A nanobody against an HPt domain-containing protein

The starting design was a nanobody set against a largely helical surface of an HPt domain-containing protein from Eggerthellaceae. All structures and binding outcomes described here were computed by a predictive model, and none was measured in the laboratory.

Target sequence: MDHRLQQLETLGIDVETTLKRFCGDADLLMSMLAVLIQEDVLEQLPEALRAKDYRAAESIAHAVKGTAANLGLASLSAQCDALAQAIRTNQLHDAESLASTALASYRTVRAHIAALS

Starting nanobody, numbered sequentially along the chain: EVQLLESGGGEVQPGGSLRLSCAASGFTFSDYYMSWYRQAPGKQREWVSTISSKGTAVYAESVKGRFTISRDNAKNTLYLQMSSLRAEDTAVYYCAAIRFNSRIPVVPRYWGQGTLVTVKP

Structure prediction before any mutation:
Amino acid sequence: MDHRLQQLETLGIDVETTLKRFCGDADLLMSMLAVLIQEDVLEQLPEALRAKDYRAAESIAHAVKGTAANLGLASLSAQCDALAQAIRTNQLHDAESLASTALASYRTVRAHIAALS
Amino acid sequence: EVQLLESGGGEVQPGGSLRLSCAASGFTFSDYYMSWYRQAPGKQREWVSTISSKGTAVYAESVKGRFTISRDNAKNTLYLQMSSLRAEDTAVYYCAAIRFNSRIPVVPRYWGQGTLVTVKP
């Protein structure tokens, strides 16, 4: 087994299921994880919230939710989904806490993926 | 009908440069991640580089710093600029289109026919 893939399991990625989604192409999976951290989209979230640009904040959360789901980052995806839902339903007090949780999760993933290079 | 047509392969001396192109038709090019793969004689096909729909590029370690992937969404064309070529870069190079979303398998959905790059010893 690729040592990089084994280390992804420590992030809570179900590597077996996720790699099946990539039809066994581990290099493609790793390349898409690298794109996620290089684009760094979730780090746009603090500025959107500071500016009270909730449409941008929801758009950011929605985009990362989908990307994270495809990459097997189920916790991050669920946190982004919860954030997007809180914004859509005008529960903005909850949105700040949910954003903090999602950002913490993302930053942990980013650090781990960067260390695999 | 979907088509990915590679061009720009050929023979080159070590240290030389080539630019590969991949002309795409039959699908919404801007929605796809695009990749280059290569297959040397007697070896398994290996991943070379990927560029996201937003233009973010990532590379295999063996080509980092020597190869540049780019795309022109207005022309539906993917490029690979290769420089400082080495004998081990000799391979057939394939263009691949990957649809990346949460509802379908993330695989190269379309493949080109390949273009041969030969770096003479």
């Amino acid at each position: 087994m690729d040592h990089r893939l084994q280390q992804l399991e420590t992030l809570g990625i179900d590597v077996e299921t996720t790699l099946k989604r990539f039809c066994g192409d581990a290099d493609l999976l790793m390349s898409m994880l690298a794109v996620l951290i290089q684009e760094d989209v979730l780090e746009q979230l603090p500025e959107a919230l500071r500016a009270k640009d909730y449409r941008a904040a929801e758009s950011i959360a929605h985009a990362v939710k989908g990307t994270a789901a495809n990459l097997g980052l189920a916790s991050l995806s669920a946190q982004c989904d919860a954030l997007a839902q809180a914004i859509r339903t005008n529960q903005l007090h909850d949105a700040e806490s949910l954003a903090s949780t999602a950002l913490a999760s993302y930053r942990t993933v980013r650090a781990h993926i960067a260390a695999l290079s | 009908e979907v088509q990915l047509l590679e061009s720009g392969g050929g023979e080159v001396q070590p240290g030389g440069s080539l630019r590969l192109s991949c002309a795409a038709s039959g699908f919404t090019f801007s929605d796809y991640y695009m990749s280059w793969y290569r297959q040397a004689p007697g070896k398994q096909r290996e991943w070379v580089s990927t560029i996201s729909s937003k233009g973010t590029a990532v590379y295999a370690e063996s080509v980092k710093g020597r190869f540049t992937i780019s795309r022109d969404n207005a022309k539906n064309t993917l490029y690979l600029q290769m420089s400082s070529l080495r004998a081990e870069d000799t391979a057939v190079y394939y263009c691949a289109a990957i649809r990346f979303n949460s509802r379908i398998p993330v695989v190269p959905r379309y493949w080109g026919q390949g273009t041969l790059v030969t770096v003479k010893p």

The binder's CDR2 lay along the target helix from Ser31 to Glu39, while its framework residues Tyr37 and Trp47 met target Asp25, Asp27 and Ser31. Binder Tyr33 and Ile98 covered target Met32. In CDR3, Phe100 rested against target Phe22, Thr67, Asn70 and Leu71, and Val106 and Val107 ran beside target residues 21 to 23. Each variant of the binder was compared with the baseline, the best design up to that point.

From what the model said, leucine in place of Phe100 with arginine in place of Val106 likely diminished binding greatly. No reliable pose emerged. Leucine removed an aromatic ring from a partly nonpolar patch, and arginine may have been repelled by target Arg21, but the two effects could not be separated.

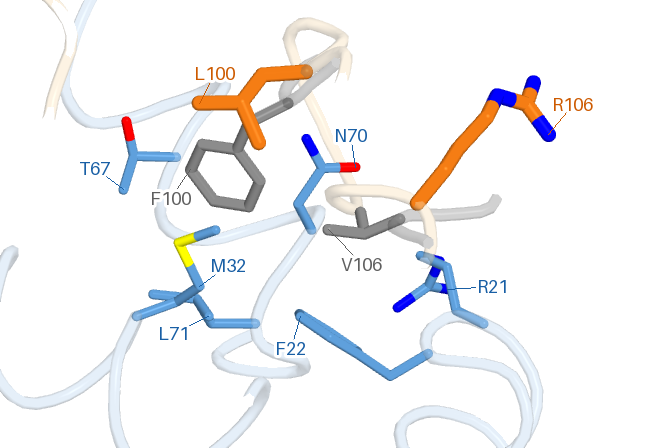
Leu100 and Arg106 overlaid on the earlier pose near target Arg21, Phe22 and Thr67, with old side chains gray, new ones orange and target residues blue. Each close-up shows one of several predicted models, with close polar atoms joined by dashes; some don't hold up in repeat predictions, and the text doesn't count them.

Our model suggested that tyrosine in place of Thr50 severely hindered recognition of the target. Threonine had hydrogen-bonded to target Ser31, whereas the variant could not be placed with confidence. The ring was probably too large for that space.

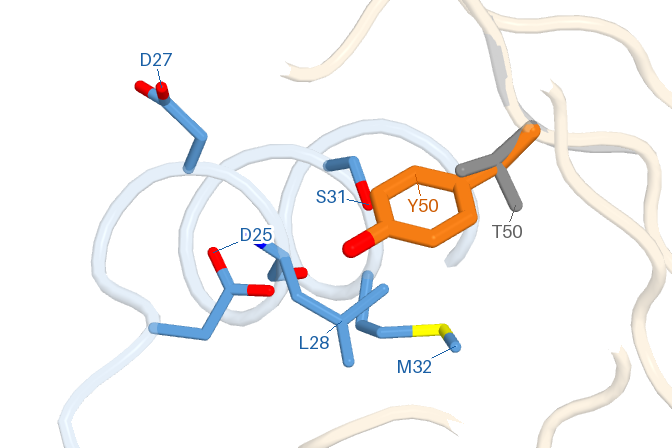
Tyrosine in place of Thr50, overlaid on the earlier pose near target Leu28, Ser31 and Met32.

Against the baseline, leucine in place of Ser35 with arginine in place of Lys54 likely won on binding, and both were kept. Leucine, like serine, only grazed target Leu28. Arginine retained lysine's contact with target Glu39 and added a salt bridge, while binder Val107 lost contact with target Phe22. The charge pairing was chemically suitable, but neither substitution could be credited alone.

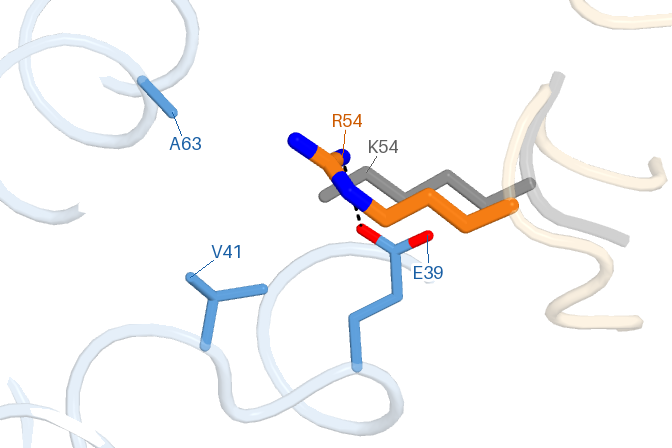
Arginine in place of Lys54, with target Glu39, Val41 and Ala63.

As for methionine in place of Phe100 with serine in place of Asn101, the nanobody was predicted to bind about as well as before. Methionine held target Met32 and Thr67 but gave up Phe22, Asn70 and Leu71. New contacts with target Asn70, from the Ser101 backbone and Val106, may have compensated. The baseline stood.

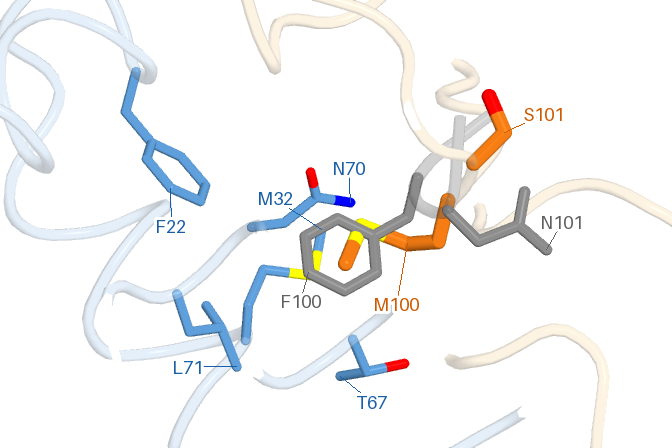
The Met100 and Ser101 substitutions, with target Met32, Thr67 and Asn70.

With valine in place of Ile98, methionine of Phe100, leucine of Ile104 and isoleucine of Val107, affinity probably stayed level with the baseline. The first three positions lost packing against target Leu28, against Phe22 and Asn70, and against Arg21, respectively. Contacts with target Met32 and Cys23 survived, which perhaps sufficed. The set was not kept.

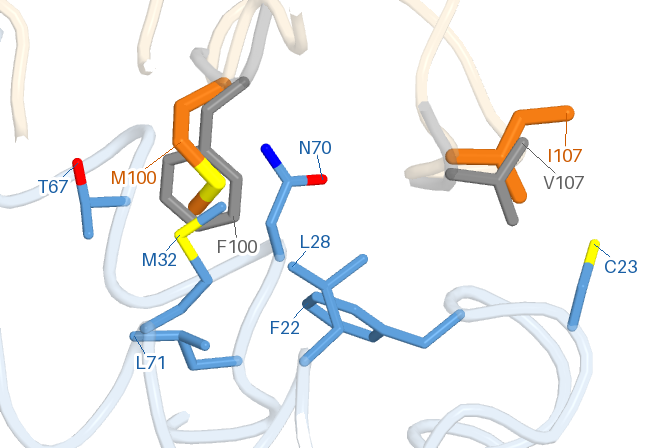
The Met100 and Ile107 substitutions, with target Phe22, Cys23 and Met32.

According to the model, serine in place of Gly55, leucine of Ile104, isoleucine of Val107 and threonine of Pro108 together likely enhanced binding, and became the baseline. Ser55, Leu104 and Thr108 made no lasting target contact, but CDR3 shifted. Ile107 left target Cys23 and took over from Val106 both the backbone hydrogen bond to target Arg21 and the packing against Arg21 and Phe22. Binder Arg109 reached target Cys23 and formed a salt bridge with Asp25. This rearrangement plausibly supplied the gain.

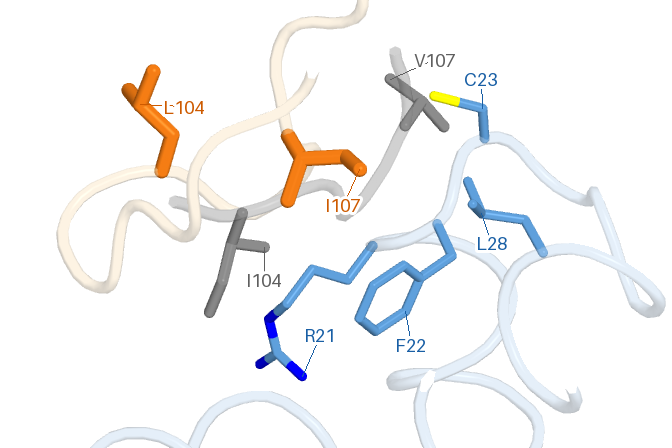
The Ile107 and Leu104 substitutions, with the old binder overlaid on the new pose near target Arg21, Phe22 and Cys23.

Our model suggested that threonine in place of Phe100 greatly hindered recognition. The ring had touched target Phe22, Met32, Thr67, Asn70 and Leu71. The small, polar threonine held none of them, and the nanobody adopted another pose, so this baseline apparently depended on that packing.

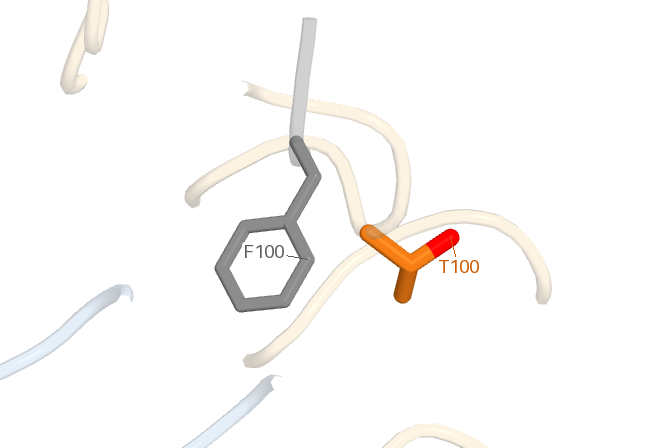
Threonine in place of Phe100, with the old binder overlaid on the new pose.

Against the baseline, lysine in place of Arg54 with serine in place of Thr56 likely tied on binding and was set aside. Arg54 had no salt bridge in this baseline, and lysine lay against target Glu39 just as it had. Serine, lacking threonine's methyl group, lost packing against target Val35 and Gln38, but a hydrogen bond to Gln38 replaced the one to Glu39.

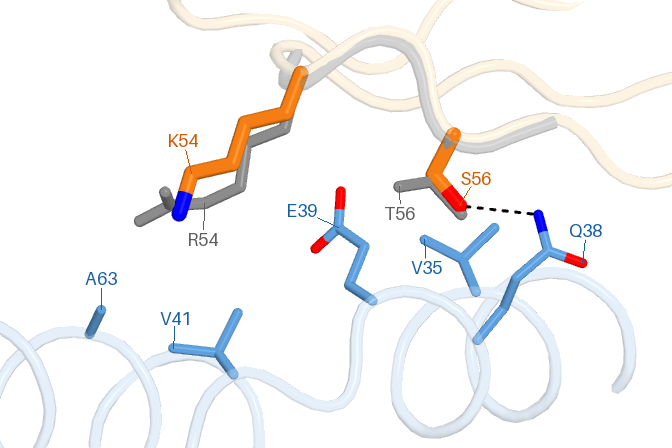
The Ser56 and Lys54 substitutions, with target Val35, Gln38 and Glu39.

As for lysine in place of Arg54 with aspartate in place of Asn101, modelled binding ended up about the same, and neither was retained. Lysine still met target Glu39, and Asn101 had only brushed target Asn70, so little was lost when aspartate made no contact. Elsewhere, binder Ile107 gained target Cys23, while Ile98 and Phe100 lost target Leu28 and Thr67, respectively.

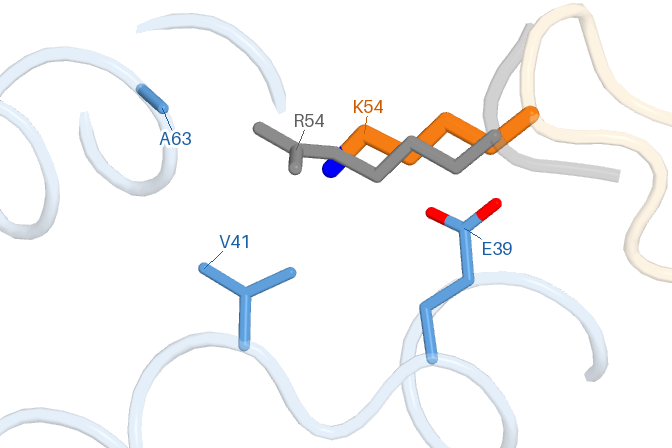
Lysine in place of Arg54, with target Glu39, Val41 and Ala63.

With aspartate in place of Pro105, predicted affinity probably rose above the baseline, and the substitution was carried forward. Proline had skimmed target Lys20 and Arg21, and aspartate scarcely reached Arg21, forming no salt bridge. Its neighbour Leu104, however, gained a backbone hydrogen bond to target Arg21 and packing against Ala69 and Asn70. Removing proline's constraint may have let the loop settle, perhaps helped by a negative charge near two basic residues.

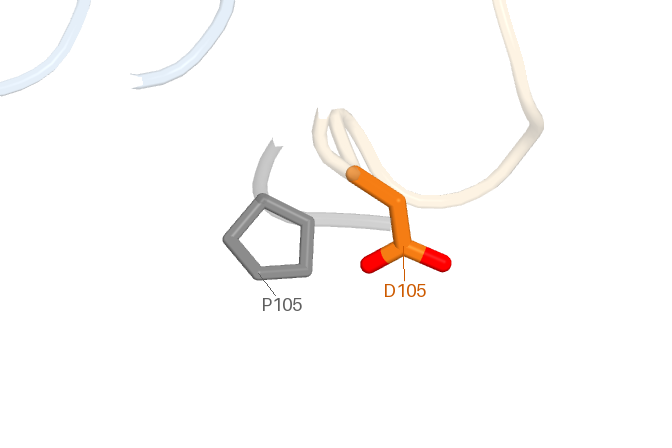
Aspartate in place of Pro105.

From what the model said, threonine in place of Phe100, tried on this new baseline, likely had no effect on binding. Threonine kept only target Asn70, losing Phe22, Met32 and Thr67, while the binder's Asn101 backbone gained a hydrogen bond to Asn70. The Leu104 contacts that came with Asp105 may have made the once critical ring dispensable. Phe100 nevertheless stayed.

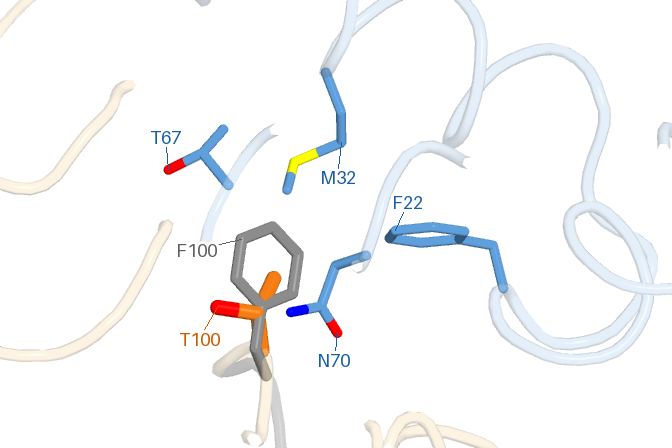
Threonine in place of Phe100, with target Phe22, Met32, Thr67 and Asn70.

Our model suggested that methionine in place of Phe100 with glutamine in place of Val106 did not affect recognition. The flexible, nonpolar methionine reached all the ring's partners and target Leu71 too. Glutamine sat more loosely against target Arg21, and the salt bridge from binder Arg54, present again in this baseline, disappeared. Neither substitution was adopted.

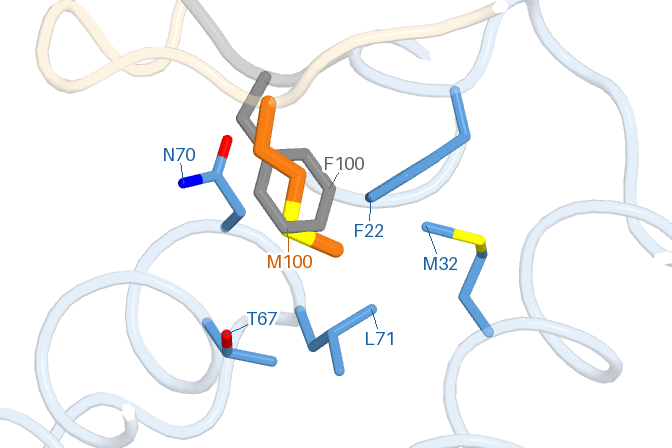
Methionine in place of Phe100, with target Phe22, Met32, Thr67, Asn70 and Leu71.

Against the baseline, lysine in place of Arg54 alone likely tied on binding. It lost the salt bridge and most of the contact with target Glu39, which implied that this pairing contributed little here. Arginine remained.

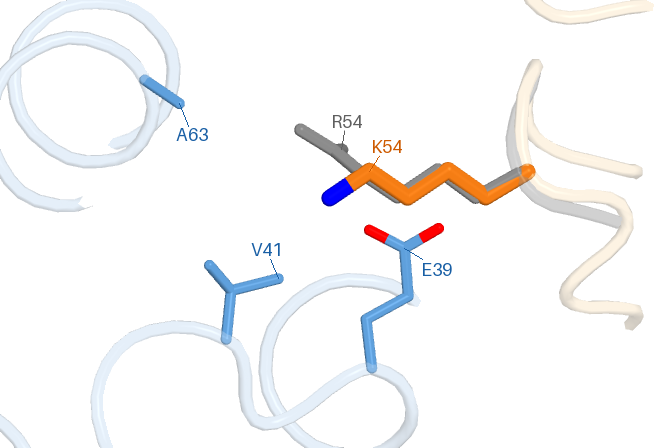
Lysine in place of Arg54, beside target Glu39, Val41 and Ala63.

As for glutamate in place of Val106, the nanobody was expected to bind about as well as before. Contact moved from target Arg21 to Cys23, and no salt bridge formed despite the basic residues nearby. Valine was retained.

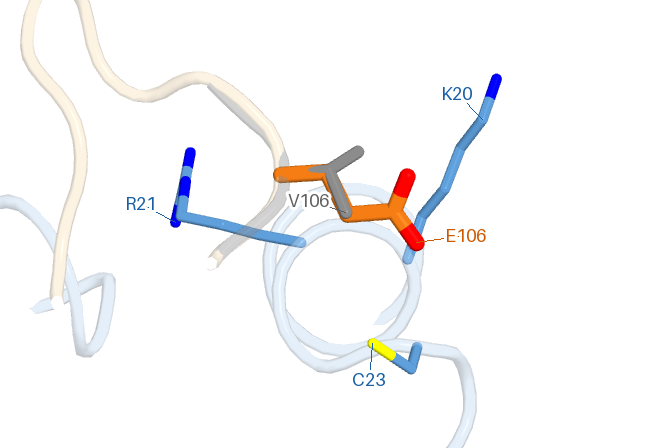
Glutamate in place of Val106, with target Lys20, Arg21 and Cys23.

With glutamine in place of Val106, computed affinity probably stayed level with the baseline. Glutamine kept target Arg21, reached Cys23 and hydrogen-bonded to the Lys20 backbone. The cost of ordering and desolvating a long polar side chain may have cancelled these gains, and it was not kept.

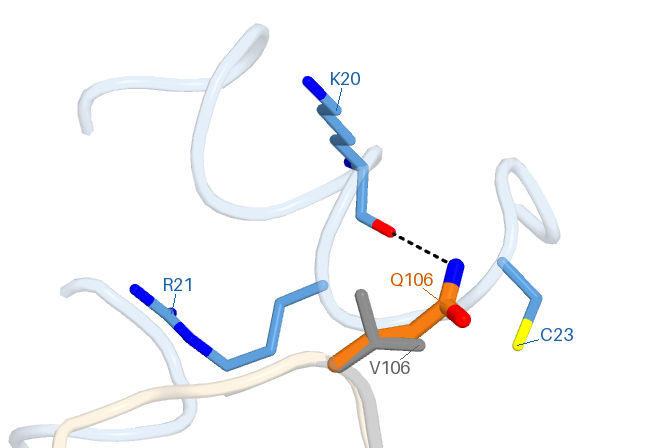
Glutamine in place of Val106, with target Lys20, Arg21 and Cys23.

According to the model, isoleucine in place of Thr50, lysine of Arg54, threonine of Ile98 and lysine of Arg109 together likely diminished binding greatly. The pose changed. Ile50 could not supply the hydrogen bond to target Ser31 and lay against Leu28 and Met32, formerly the partners of Ile98. Thr98 and Lys54 lost steady contact, and Lys109 paired with target Glu39 instead of Asp25. Reversing the polarity of positions 50 and 98 was a plausible cause, though it was not tested separately.

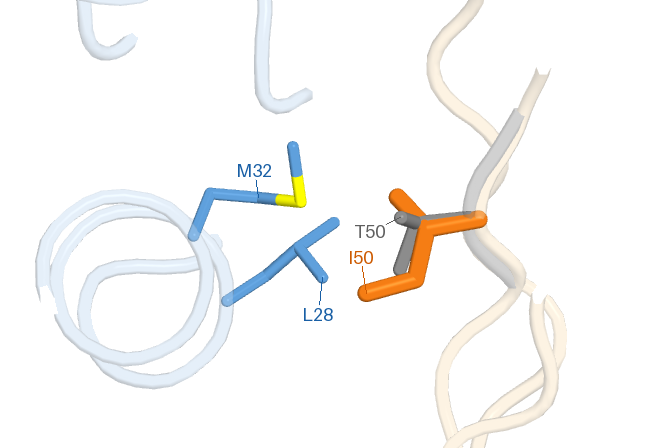
Isoleucine in place of Thr50, with the old binder overlaid on the new pose near target Leu28 and Met32.

The best design carried the substitutions Leu35, Arg54, Ser55, Leu104, Asp105, Ile107 and Thr108. It was predicted to bind far better than the start, with a confidently modelled interface.

Final sequence: EVQLLESGGGEVQPGGSLRLSCAASGFTFSDYYMLWYRQAPGKQREWVSTISSRSTAVYAESVKGRFTISRDNAKNTLYLQMSSLRAEDTAVYYCAAIRFNSRLDVITRYWGQGTLVTVKP

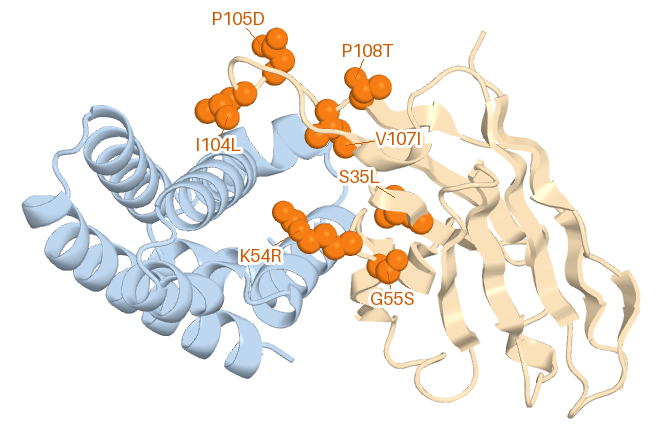
The final complex, with the target pale blue, the binder pale orange and the substituted side chains as orange spheres.

The predictions favored a binder that covered target Leu28 and Met32 with nonpolar surface from Ile98 and Tyr33, and offered small hydroxyl side chains at positions 50, 52 and 56 to the helix bearing Ser31 and Glu39. They also favored a CDR3 whose backbone bonded to target Arg21, with aliphatic residues at 104 and 107, aspartate rather than proline at 105, and Arg109 facing target Asp25. Phenylalanine or methionine suited position 100, whereas threonine was tolerated only once Asp105 was present. Position 54 accepted either arginine or lysine, and 106 accepted valine, glutamine or glutamate. The predictions argued against a bulky ring at 50 and, on the evidence of combined substitutions only, against Leu100 with Arg106 and against a nonpolar residue at 50 with a polar one at 98.